The target was the exodeoxyribonuclease 7 small subunit from Pseudomonadota.

Target sequence: MAKSTRSRVGEFEKSLKELETIVEKMEAGDQPLETSLKDFERGMELARQCRDSLQKAELRVQELLEKADDAHDKSSEDEGS

Starting binder sequence: SDAEERARIDRLARRAFSWPLILDRLAERMIRRTEREIREAEESGDEERAEELRRLLERFEENKRDADVLEPRLEREAREYAEAEAAA

Here is the predicted structure of the unmutated complex.
């Protein structure tokens, strides 16, 4: 149901929030080293997933922008900028 | 719309720019903490704990190398987006 491009961006935001939570826990220093290692490894896996999602979304948006840019480049008025 | 989605992705990319640096700093801190705990275990004669900690250290060091590889690419991508946005 939520597999649209908007859903992918929402999943990316959740992954960043989870990373931030992991970082806060590790910085507090309250955890055993074994737990901190598991959290760090999960953080690295989340980072790879976010990277893949960004690359896929970036490529699709670039394709759309290149088609629009090819239609016209620069004849607009400068006063509006 | 597509323009709205691109702007959202750009903001998320800028936020994501920081996480490889943060992970690298955390790996460095955990490596130093692990090294300290190895010394404490050795001084107390707890050789089993020292060996466990050396395995943990090795895994932290591997993960730090992976974080170092991710950082330069994301930094470059964030700069490219900012420069393109400023030029438009």
């Amino acid at each position: 149901m939520a597999k649209s491009t908007r859903s992918r961006v929402g999943e990316f935001e959740k992954s960043l929030k989870e990373l931030e939570t992991i970082v806060e826990k590790m910085e507090a220093g309250d955890q055993p080293l074994e737990t901190s290692l598991k959290d760090f490894e999960r953080g690295m896996e989340l980072a790879r997933q976010c990277r893949d999602s960004l690359q896929k979304a970036e490529l699709r948006v670039q394709e759309l922008l290149e088609k629009a840019d090819d239609a016209h480049d620069k004849s607009s008025e400068d006063e509006g900028s | 719309s597509d323009a709205e989605e691109r702007a959202r992705i750009d903001r998320l990319a800028r936020r994501a720019f920081s996480w490889p640096l943060i992970l690298d700093r955390l790996a460095e801190r955990m490596i130093r903490r692990t090294e300290r705990e190895i010394r404490e275990a050795e001084e107390s004669g707890d050789e089993e704990r020292a060996e466990e900690l050396r395995r943990l250290l090795e895994r932290f060091e591997e993960n730090k190398r992976d974080a170092d590889v991710l950082e330069p690419r994301l930094e470059r991508e964030a700069r490219e987006y900012a420069e393109a946005e400023a030029a438009a």

All structures and binding outcomes described here were computed, not measured.

The first candidate, L70F/R73Q, scored level with the starting design, which remained the parent, meaning the best design so far. In the binder's second helix, L70 had rested against target R51, whereas F70 only grazed target R48. Q73 removed a positive charge near R51 but found no steady partner, and binder D66 lost its salt bridge to R48. Relief of repulsion may have been offset by the lost contacts.

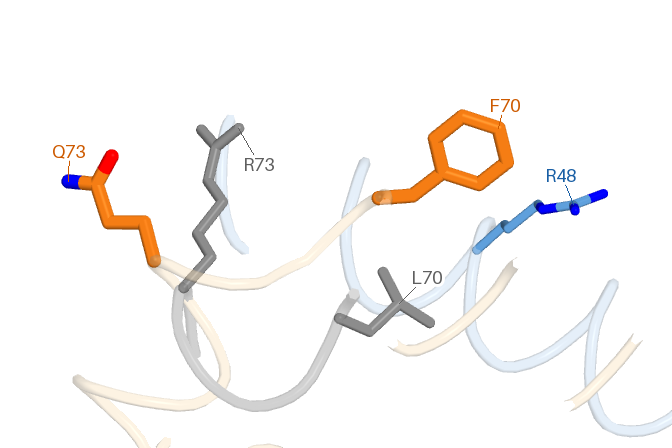
L70F/R73Q is shown near target R48, with old side chains in gray, new ones in orange and target residues in blue. Here and below, any dashes link polar atoms that lie close in one sampled model; the discussion ignores those that don't recur across predictions.

E77L, also in the second helix, was predicted to be neutral and was not kept. The glutamate had only brushed target Q55, and the leucine made no lasting contact. A hydrophobic side chain generally offers little unless it has a surface to bury against.

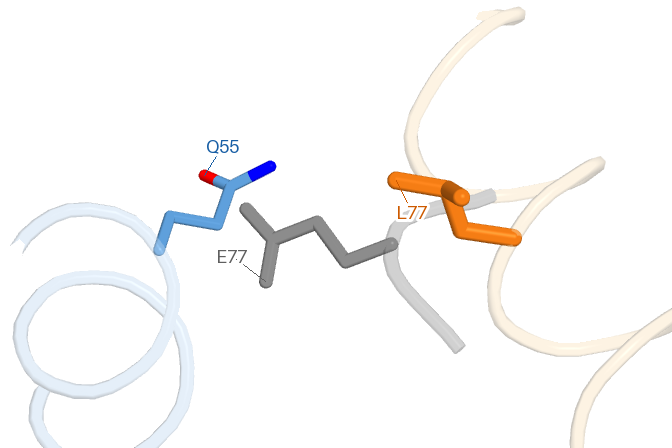
E77L is shown with target Q55.

N63L/D66E came out ahead in the prediction and became the parent. Midway along the second helix, L63 kept the asparagine's contact with target F40 and added target E41. E66 gave up the aspartate's salt bridge, only skimming target M44 and R48, while binder R29 gained a hydrogen bond to the backbone of target E27. Leucine plausibly suited the aromatic ring of F40 better than a polar amide did, although neither replacement was tested alone.

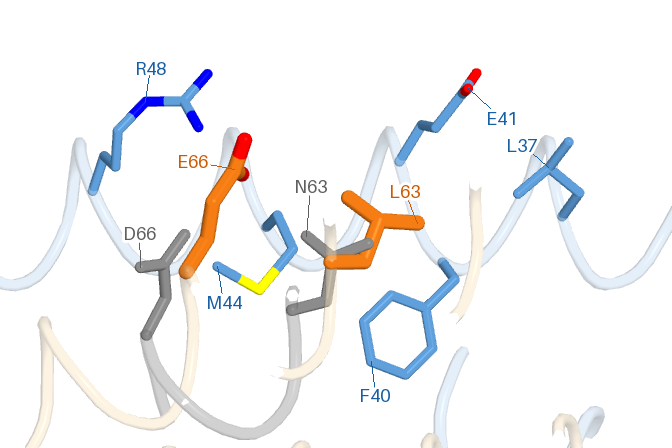
N63L/D66E appears among target L37, F40, E41, M44 and R48.

E66P/R73M scored below this new parent and was dropped. P66 had no stable contact, and M73 traded a like-charge approach to target R51 for a faint touch. More distant interactions also vanished, including the salt bridge from binder R49 to target E34. Proline cannot donate a backbone hydrogen bond, so it may have distorted the second helix, though the methionine could have contributed too.

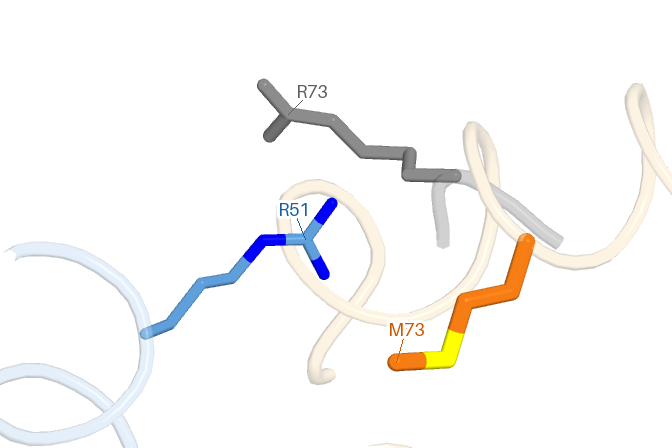
R73M is shown beside target R51.

P20I/I22A was predicted to boost binding and was carried forward. In the first helix, P20 had lacked a steady partner, whereas I20 lightly touched target M44 and A47. Shrinking I22 to alanine loosened its contact with target V23, but binder W19 now met target E20 and V23, and binder I9 reached target F12. Removing a proline may have let the helix settle better, an effect that could not be separated from that of the alanine.

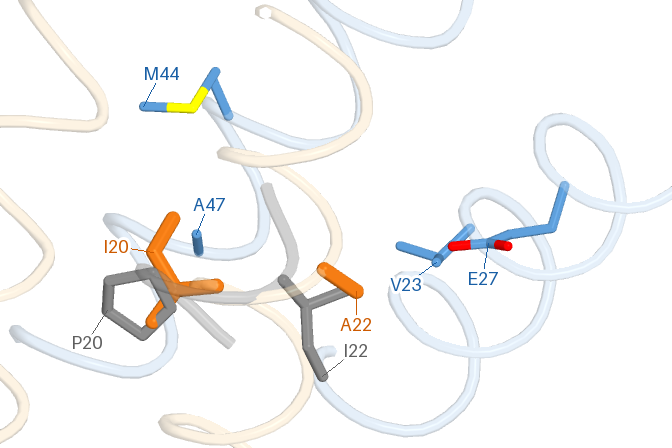
P20I/I22A is drawn with target V23, E27, M44 and A47.

A67S/E80W came out behind in the prediction, so the parent stood. In the second helix, S67 retained the contact with target M44 but set a hydroxyl beside that nonpolar side chain. W80 removed a negative charge near target E58, yet only grazed E58, V61 and Q62. Binder R8 also lost its salt bridge to target E13, and binder I9 left target V9 and F12. These costs may have outweighed the reduced repulsion.

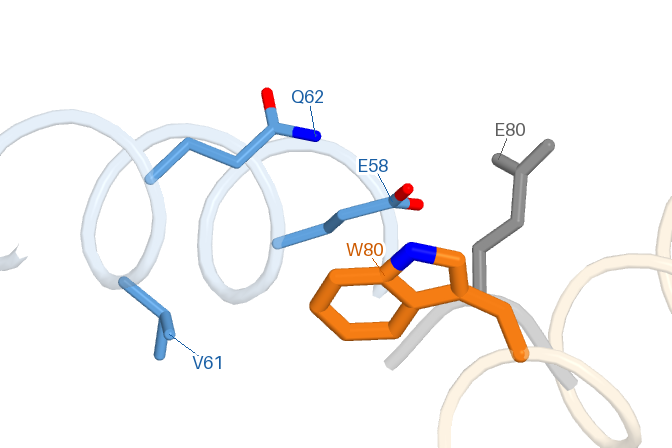
E80W is shown near target E58, V61 and Q62.

I9Q/R73L was predicted to be deleterious and was set aside. I9, early in the first helix, had nestled against target V9, F12 and A57, whereas glutamine made only glancing contacts. On the second helix, L73 still lay against target R51, without the arginine's repulsion, although binder E77 lost a hydrogen bond to target Q55. Lost hydrophobic packing at binder position 9 seemed the likeliest cause.

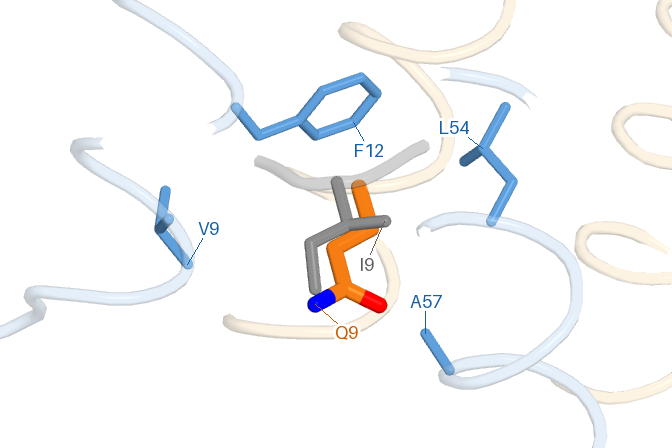
I9Q appears with target V9, F12, L54 and A57.

A27V/A88M made no appreciable difference to the prediction and was not retained. V27, in the first helix, met target F40 as the alanine had. At the binder's tail, M88 turned a light touch on target L65 into packing against V61, L64 and L65. Chain ends are often mobile, which may explain why the added contact earned nothing.

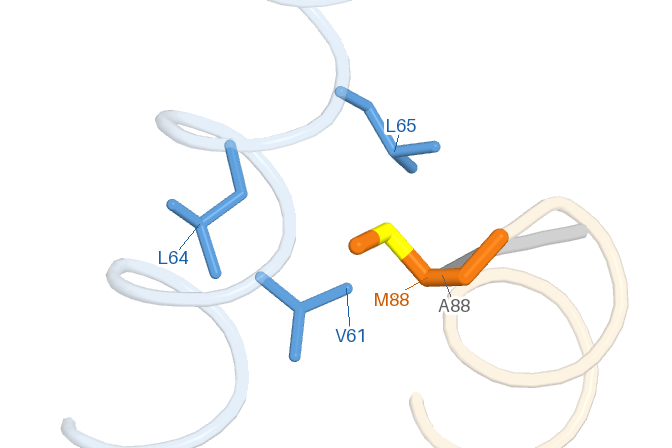
A88M is shown alongside target V61, L64 and L65.

The single replacement W19T scored above the parent and took its place. From the first helix, the tryptophan had contacted target L19, E20 and V23 and formed a hydrogen bond to E20. Threonine reached the same residues without that bond. The contacts alone did not explain the gain, though a smaller side chain may have fitted this spot more easily.

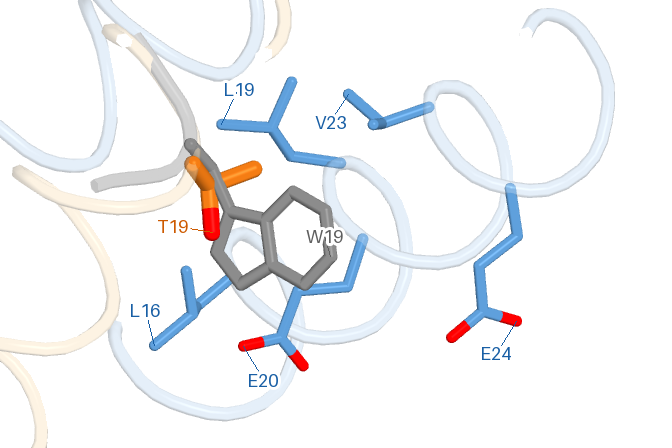
W19T is drawn among target L16, L19, E20, V23 and E24.

D10F/D24F was predicted to be beneficial, and both replacements were adopted. Neither first-helix aspartate had engaged the target steadily, but F10 now lay against target V61 and F24 against target M44. Binder D2 and E5 also gained salt bridges to target K67 and R60, respectively, while some packing was lost, including that of binder I9 with target F12. Covering nonpolar target surface with aromatic rings probably helped, though each ring's share was unknown.

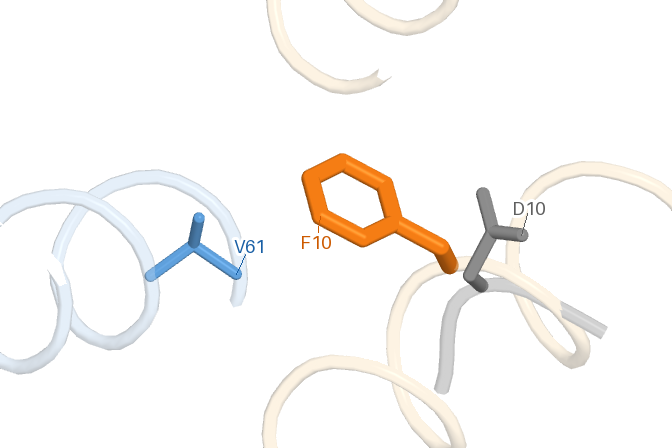
D10F is shown with target V61.

R29E/E37V came out even in the prediction, leaving the parent unchanged. Late in the first helix, R29 had only brushed target E27, and E29 had no regular partner. V37 leaned on target L33 much as the glutamate had, so little changed at the interface.

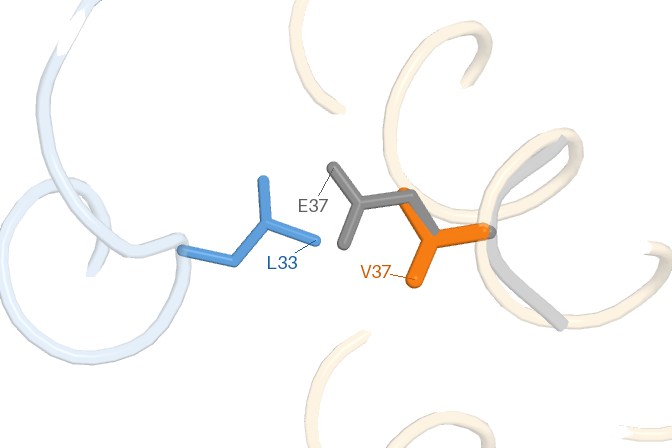
E37V appears beside target L33.

I20M/L23P was predicted to diminish binding sharply and was discarded. L23, in the middle of the first helix, had fitted against target V23, F40, G43 and M44, and proline lost G43 and M44. M20 kept the contact with target A47 and extended to target L19 and C50, while binder M30 parted from target M26. The proline probably both emptied a central hydrophobic site and disturbed the helix, although its effect was not isolated.

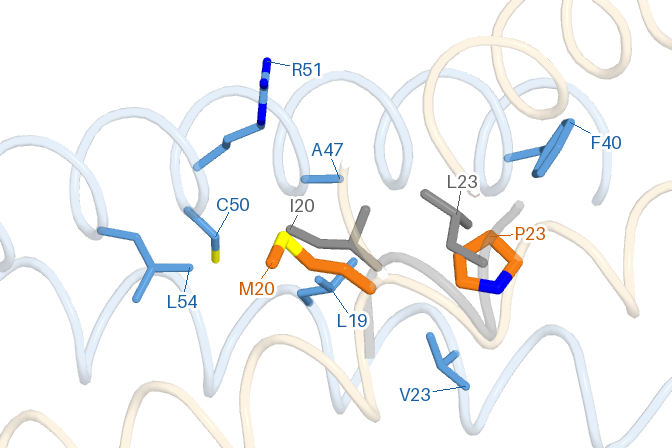
I20M/L23P is shown with target L19, V23, F40, A47, C50, R51 and L54.

The charge reversal R59E scored about the same as the parent and was not taken up. This second-helix position stayed against target L37, but its salt bridge to target E41 became a pairing of like charges. Binder E66 meanwhile formed a salt bridge to target R48. Either that compensated, or the original bridge had been worth little.

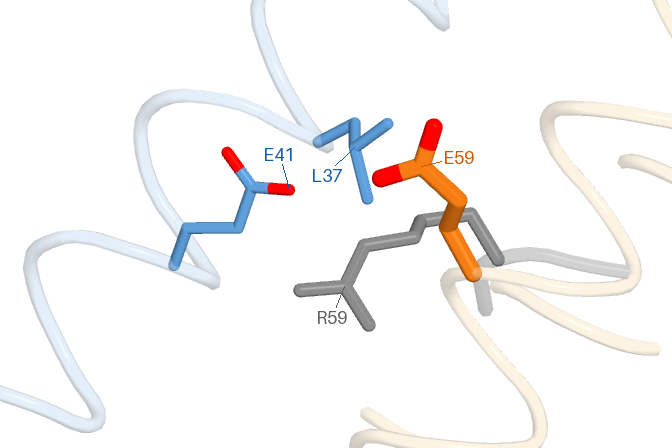
R59E is drawn next to target L37 and E41.

L23Y/E77R fell far behind in the prediction and was rejected. In the first helix, Y23 preserved the leucine's contacts, added target L19 and formed hydrogen bonds to the backbone of target F40 and M44. In the second, R77 swapped a salt bridge with target R51 for one with target E58, and binder Y81 lost interactions with target L54 and E58. The contacts did not readily explain so large a drop. Tyrosine may have been too bulky or polar for the site, or the disturbance around Y81 may have been costly.

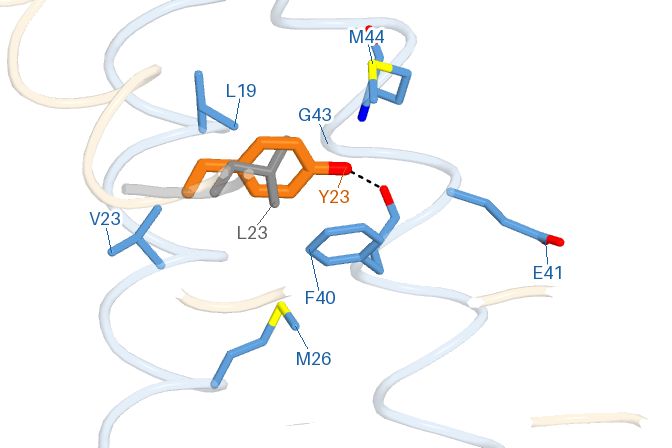
L23Y appears among target L19, V23, M26, F40, E41, G43 and M44.

E5L/F60W was predicted to be neutral, and the parent stayed. Near the start of the first helix, L5 gave up the salt bridge to target R60, kept target L64 and added target T5. In the second helix, W60 retained target S36, L37 and F40 while exchanging L33 for M26. That site appeared to tolerate either aromatic ring.

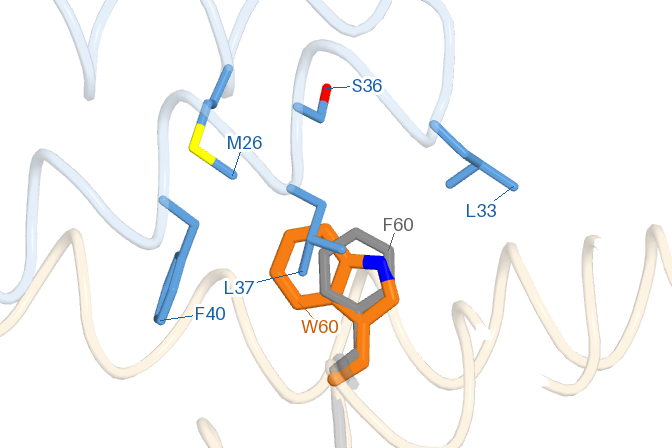
F60W is shown with target M26, L33, S36, L37 and F40.

R8E/R49K scored on a par with the parent and was left aside. In the first helix, E8 still touched target V9 but placed a negative charge near target E13, the arginine's former partner. In the second, K49 did not maintain the salt bridge to target E34. These ion pairs apparently mattered little, as is common where water competes for the charges.

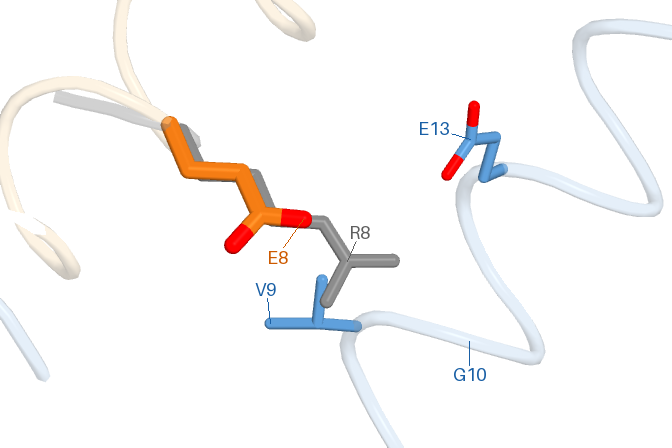
R8E is drawn near target V9, G10 and E13.

D2W/A13M was predicted to diminish binding and was not kept. At the start of the first helix, W2 remained against target L64 and K67 but lost the salt bridge to K67. Farther along, A13 had just reached target L54, whereas M13 pressed against L54, A57 and E58. Binder Y81 lost its packing with L54 and its hydrogen bond to the backbone of E58, suggesting that methionine competed for the same space. Either replacement could have been responsible.

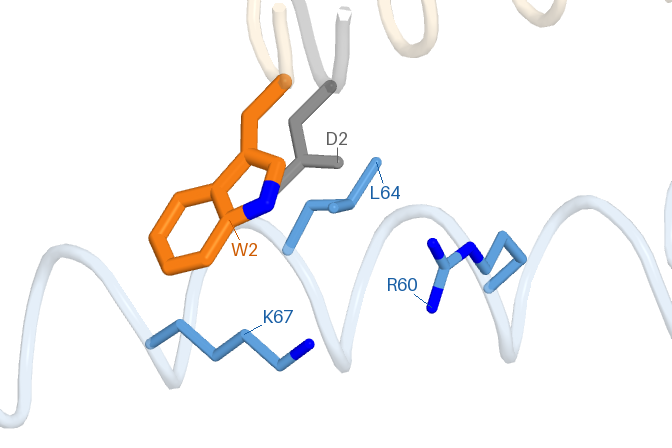
D2W is shown beside target R60, L64 and K67.

The best design overall was therefore the parent formed at D10F/D24F. It carried D10F/W19T/P20I/I22A/D24F/N63L/D66E and scored far above the start, with a confidently predicted interface.

Final binder sequence: SDAEERARIFRLARRAFSTILALFRLAERMIRRTEREIREAEESGDEERAEELRRLLERFEELKREADVLEPRLEREAREYAEAEAAA

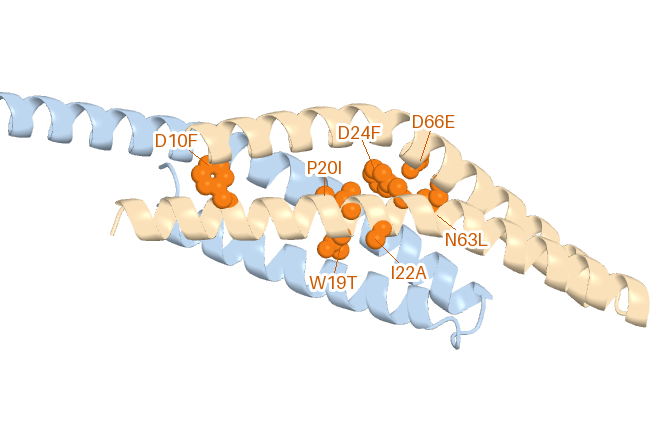
The final complex is shown with the target in pale blue, the binder in pale orange and side chains that differ from the start as orange spheres.

Against this target, the predictions favored a long, largely hydrophobic face built from two helices. At its center, binder L23, F24, A27, F60 and L63 covered the region around target F40 and M44, with binder I20 beside target A47. The favored combination had aliphatic side chains at binder positions 20, 23 and 63, aromatic ones at 24 and 60, and small ones at 19, 22 and 27, although only the benefit of T19 was isolated. Toward one end, nonpolar binder I9 and F10 covered target V61, and binder Y81 lay against target L54 and E58.

Charges at binder positions 8, 49 and 59 appeared negotiable, and additional contacts did not guarantee a better prediction. With the caution that paired replacements shared their outcomes, the predictions argued against proline within either helix, polar side chains at binder positions 9 and 67, tyrosine at 23, and changes that loosened the contacts of binder Y81.